Scientist: The starting design is a 64-residue minibinder against a DUF4442 domain-containing protein from Bacteroidota.

Target: MSFYQELANLLEKSPNKHKYLKLFFNISPMYRRSCGRLIEISKDMHYIKGKIIFSYKNMNYMGTMFGGSMLSATDPIYMVQLTQILGKKYVVWDKSVKAKFKRPIKKTVWVEYIFTENEIKNIKKIIEEEDEITITKQLKIKDIEGNVYAELEKELYVSTLAFYKEKLRLRESNK

Starting binder: GFTAADIQEDFEVLLFMYRLFVGPDNKDPDTIRAFAAESFDDLGYDDPELFEQVVEMMKEALNQ

How does it sit?

Colleague: Two binder helices lie against a mostly helical patch of the target. From the first, V13, F16, M17, L20 and F21 cover a hydrophobic surface including target F3, L7, Y20, L23, F24 and I27, while E9 and D10 make polar contacts. From the second, F35 and L43 add nonpolar contact, and E38 and D42 pair with positive target residues. These structures and all effects on binding come from prediction, so they are plausible estimates rather than measurements.

Scientist: What happens with E12->R in the first helix and A34->S in the second?

Colleague: Predicted affinity is higher, and this becomes the reference. Neither position touches the target consistently, before or after, though binder D41 gains a salt bridge to target R37. This step alone cannot apportion the credit.

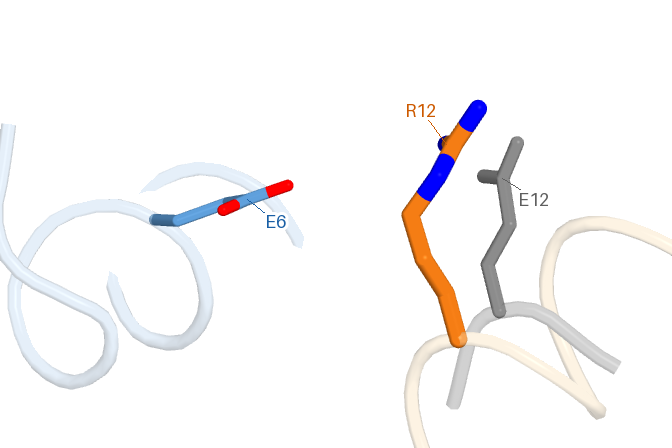
E12->R near target E6, with the old side chain gray, the new one orange and target residues blue. In every panel, a dashed line is a polar contact in that particular model; a bond that most other predictions lack is treated as absent in the text.

Scientist: And R12->E, keeping S34?

Colleague: The modelled interaction gets weaker, so R12 stays. Binder D41 loses that bridge, and D42 loses a hydrogen bond to the backbone of target L23. This isolates arginine as preferable to glutamate. Since neither holds a contact, the reason may be longer-range electrostatics, perhaps with target E6.

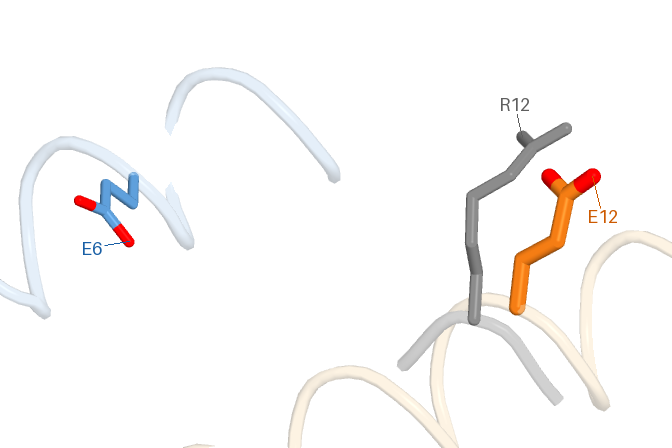
R12->E, shown with target E6.

Scientist: What about F21->Y in the first helix?

Colleague: It is inferior by the score. Both rings lie against target F24, I27, S28 and P29, though the D41 bridge disappears. The contacts leave the cause unclear, but burying a hydroxyl without a partner could be costly.

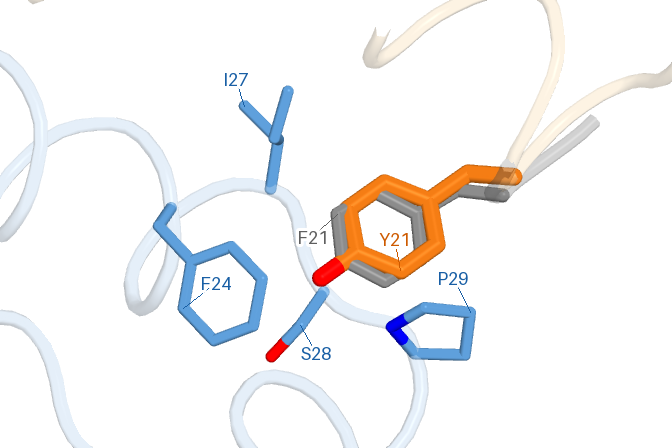
F21->Y beside target F24, I27, S28 and P29.

Scientist: Suppose we combine R19->I in the first helix with F35->R in the second.

Colleague: That is expected to be a far weaker binder, and its placement becomes uncertain. Binder R19 only grazes target F3 in the reference, whereas F35 rests on I27. Putting a charge against that nonpolar residue, near positive target R32, is a plausible culprit, but the changes are not separated.

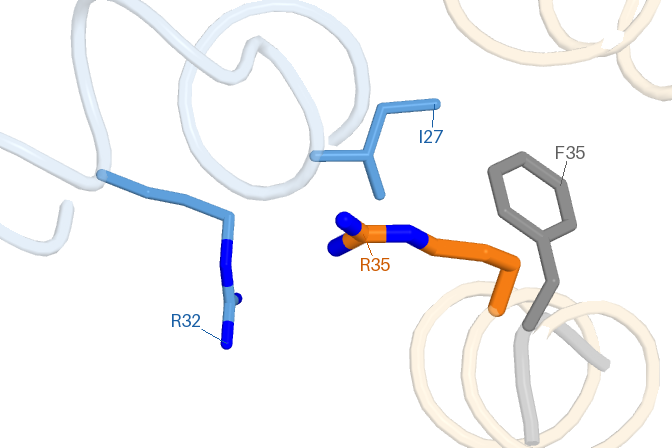
F35->R with target I27 and R32.

Scientist: How does S39->P fare in the second helix?

Colleague: Predicted affinity is lower. Proline contacts target L23 and I27 more fully than serine does, but binder D42 loses its salt bridge and backbone hydrogen bond to target K22. Proline lacks the amide hydrogen a helix uses, so local distortion may outweigh the extra contact.

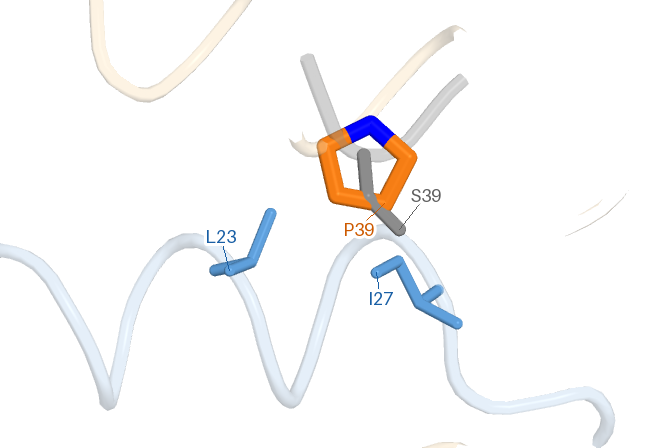
S39->P next to target L23 and I27.

Scientist: And F21->K?

Colleague: The modelled interaction gets much weaker, with no reliable binding arrangement. A flexible, charged chain is presumably a poor substitute for a flat ring on the largely nonpolar surface around target F24, I27 and P29.

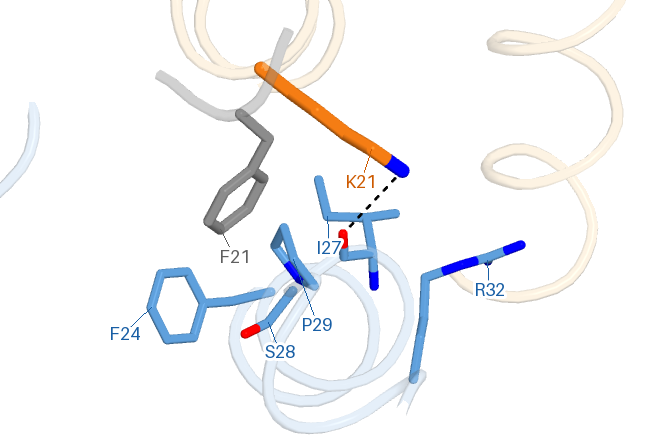
F21->K with target F24, I27, P29 and R32.

Scientist: What does D6->I do, early in the first helix?

Colleague: Predicted affinity is about the same, and the reference stands. Aspartate skims target N16 and Y20, while isoleucine finds no lasting partner, so the position looks peripheral. The D41 bridge goes here too, which cautions against using it to explain other outcomes.

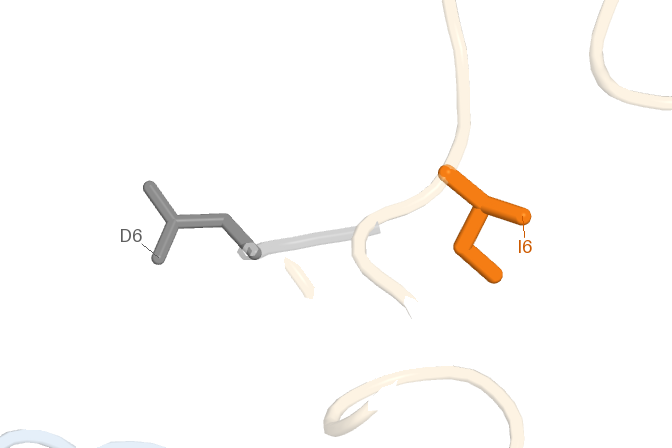
D6->I, with the old binder laid onto the new pose and no target residue close enough to draw.

Scientist: How about L43->Y, on the second helix?

Colleague: It is far inferior by the score, and the model cannot place the binder with confidence. Leucine fits against target K19 and L23. Tyrosine's larger, rigid ring and hydroxyl may not suit that space.

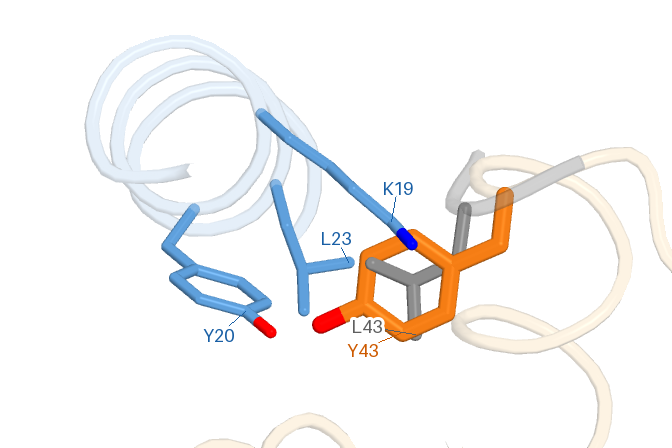
L43->Y beside target K19, Y20 and L23.

Scientist: What if E9->Y in the first helix accompanies L43->K?

Colleague: Predicted affinity is much lower, again without a trustworthy pose. The pair replaces the glutamate that hydrogen-bonds to target S14, N16 and Y20, and puts a positive charge where leucine meets target K19 and L23. Either could hurt, although the previous step already suggests position 43 is sensitive.

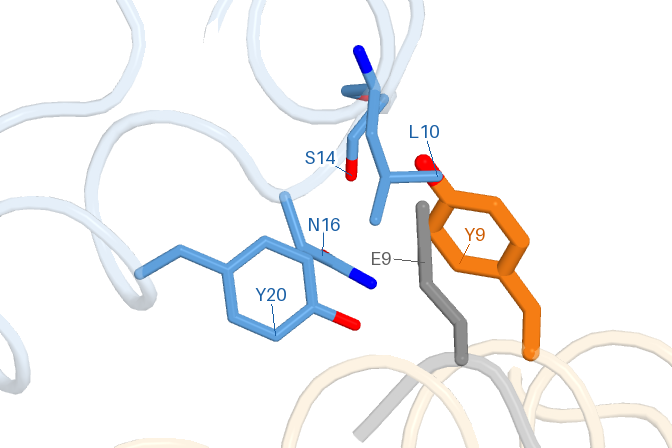
E9->Y with target L10, S14, N16 and Y20.

Scientist: And F16->N, in the first helix?

Colleague: It is level with the reference by the score and is not kept. Phenylalanine lies against target F3 and L7, which asparagine only brushes. Meanwhile binder R12 reaches target L10, M17 reaches L7, and P24 reaches F3. These contacts may compensate for the missing ring.

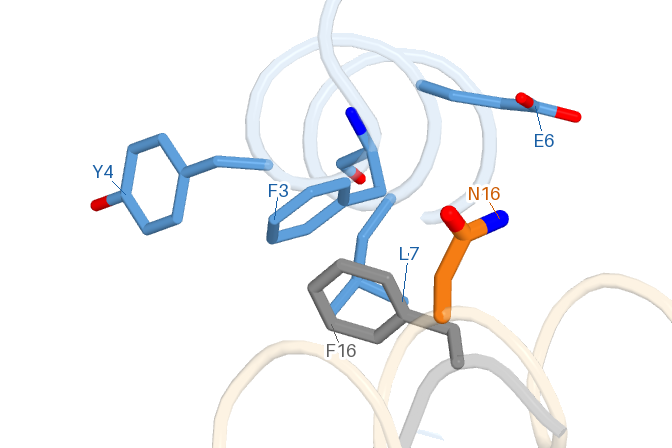
F16->N near target F3, E6 and L7.

Scientist: What comes of shortening two side chains, with E9->N and E38->D?

Colleague: The design is expected to be a weaker binder. N9 loses the hydrogen bonds to target S14, N16 and Y20, retaining only a light touch on Y20. In the second helix, D38 preserves the salt bridge to target R32 and adds contact with I27. That points toward position 9, without isolating it.

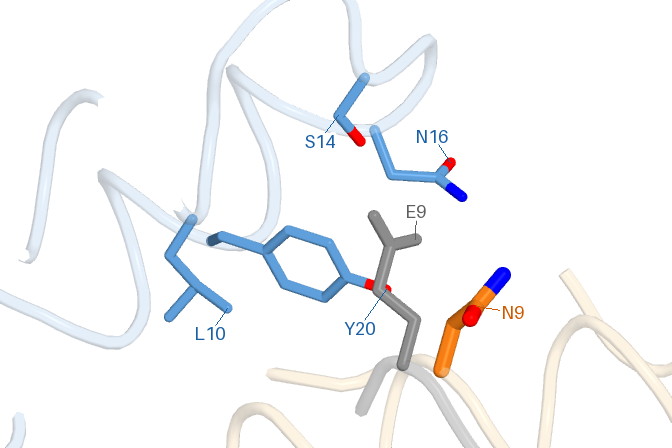
E9->N with target S14, N16 and Y20.

Scientist: What about D42->Q in the second helix?

Colleague: The modelled interaction is essentially unchanged, so D42 stays. Glutamine gives up the salt bridges to target K22 and R37, but keeps hydrogen bonds to K22 and N26 and contact with L23. Binder Y45 also gains a hydrogen bond to target K19. The charge seems dispensable when a polar replacement keeps these other interactions.

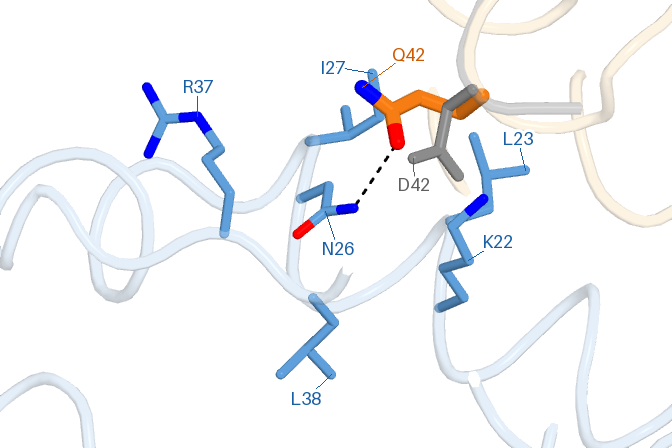
D42->Q among target K22, L23, N26 and R37.

Scientist: And F21->S?

Colleague: Predicted affinity is far lower, and no dependable pose emerges. Serine is probably too small and polar to cover target F24, I27 and P29. With tyrosine and lysine also inferior, phenylalanine looks like an anchor.

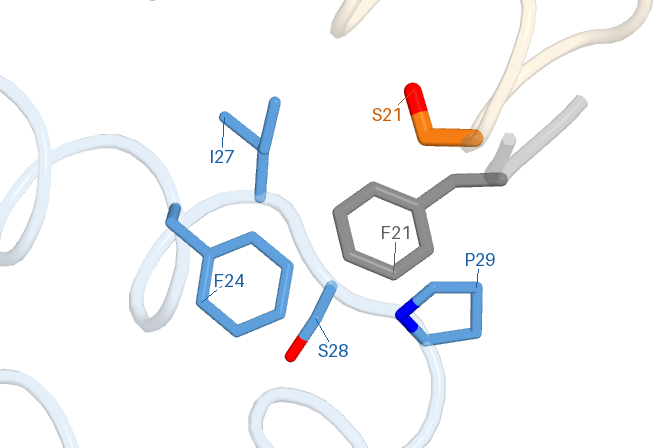
F21->S with target F24, I27, S28 and P29.

Scientist: How does E9->H do?

Colleague: It roughly ties by the score, leaving the reference in place. Histidine trades glutamate's hydrogen bonds for one to the backbone of target L10, so the original network appears replaceable. Binder D10 also loses its salt bridge to target K19, with no evident net cost.

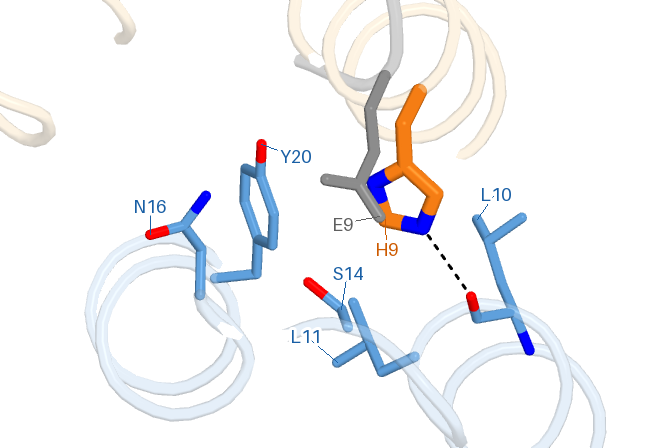
E9->H near target L10, S14, N16 and Y20.

Scientist: What happens with F16->G?

Colleague: It is expected to be a stronger binder and becomes the reference. The ring's contacts with target F3 and L7 vanish, while binder R12 gains contact with target L10. Asparagine allows that contact too without an improvement, so it cannot be the whole explanation. Having no side chain may let the helix settle better, despite glycine's usual cost to helix stability.

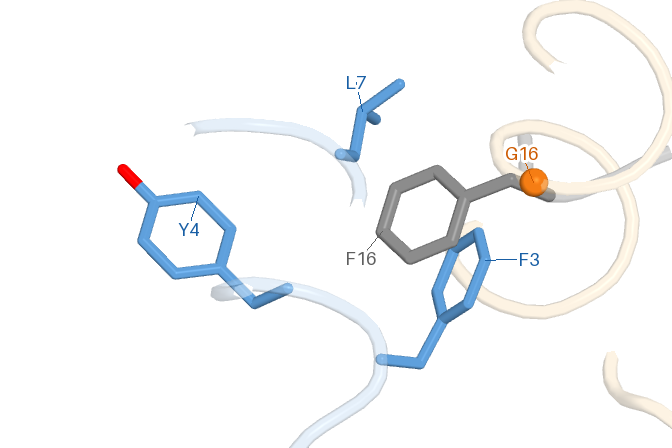
F16->G beside target F3, Y4 and L7.

Scientist: And D30->E in the second helix?

Colleague: Predicted affinity hardly moves, and D30 stays. Neither acid engages the target consistently, so the extra length presumably has nothing to reach.

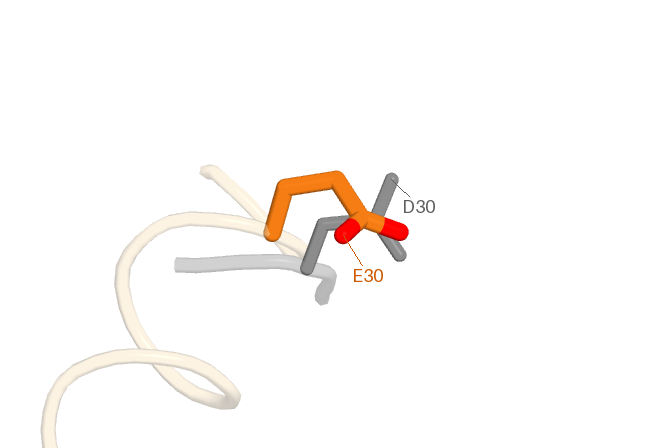
D30->E, with no target residue close enough to draw.

Scientist: What about D10->L in the first helix?

Colleague: The modelled interaction gets much stronger, making this the reference. Aspartate's salt bridge to target K19 and hydrogen bonds to Y20 disappear, and leucine only grazes Y20. Elsewhere, binder L20 gains contact with target F24, S39 with L23, and L43 with Y20. The benefit may come from better seating of both helices, and from no longer stripping water from a charge beside a hydrophobic patch.

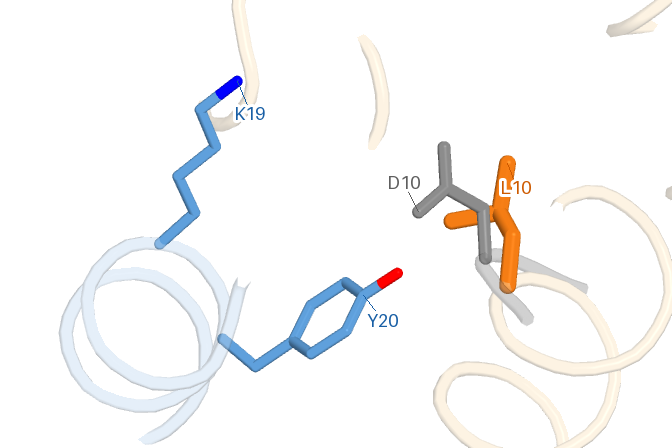
D10->L with target K19 and Y20.

Scientist: Which design comes out best overall?

Colleague: That one, carrying D10->L, E12->R, F16->G and A34->S. Its predicted affinity is far higher than the starting design's, and its modelled interface is confident.

Final binder: GFTAADIQELFRVLLGMYRLFVGPDNKDPDTIRSFAAESFDDLGYDDPELFEQVVEMMKEALNQ

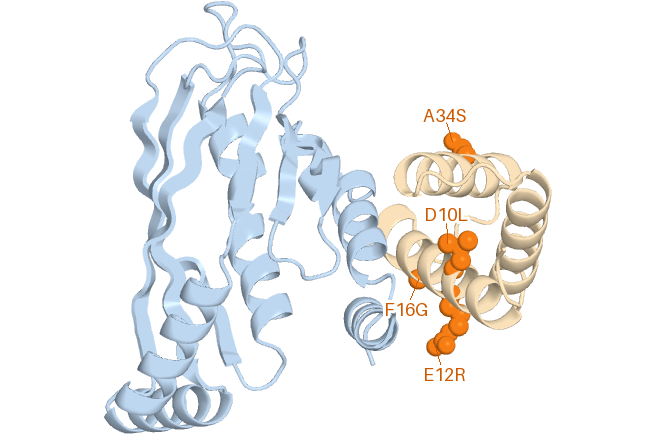
The final complex, with the target pale blue, the binder pale orange and side chains that differ from the start as orange spheres.

Scientist: So what does this target want from a binder?

Colleague: The predictions favor well-fitted nonpolar coverage of target Y20, L23, F24 and I27. That means phenylalanine at binder position 21 and leucine at 43, supported by V13, M17, L20 and F35. They also prefer leucine to aspartate at 10, arginine to glutamate at 12, and glycine to phenylalanine at 16.

The polar edge is more forgiving in these models. Binder position 9 accepts glutamate or histidine, 42 accepts aspartate or glutamine, and an acid at 38 pairs with target R32. The predictions argue against polar or charged replacements at 21, tyrosine at 43 and proline at 39, and, less certainly, against positive charges at 35 and 43. They give little reason to preserve every salt bridge at the expense of the hydrophobic fit.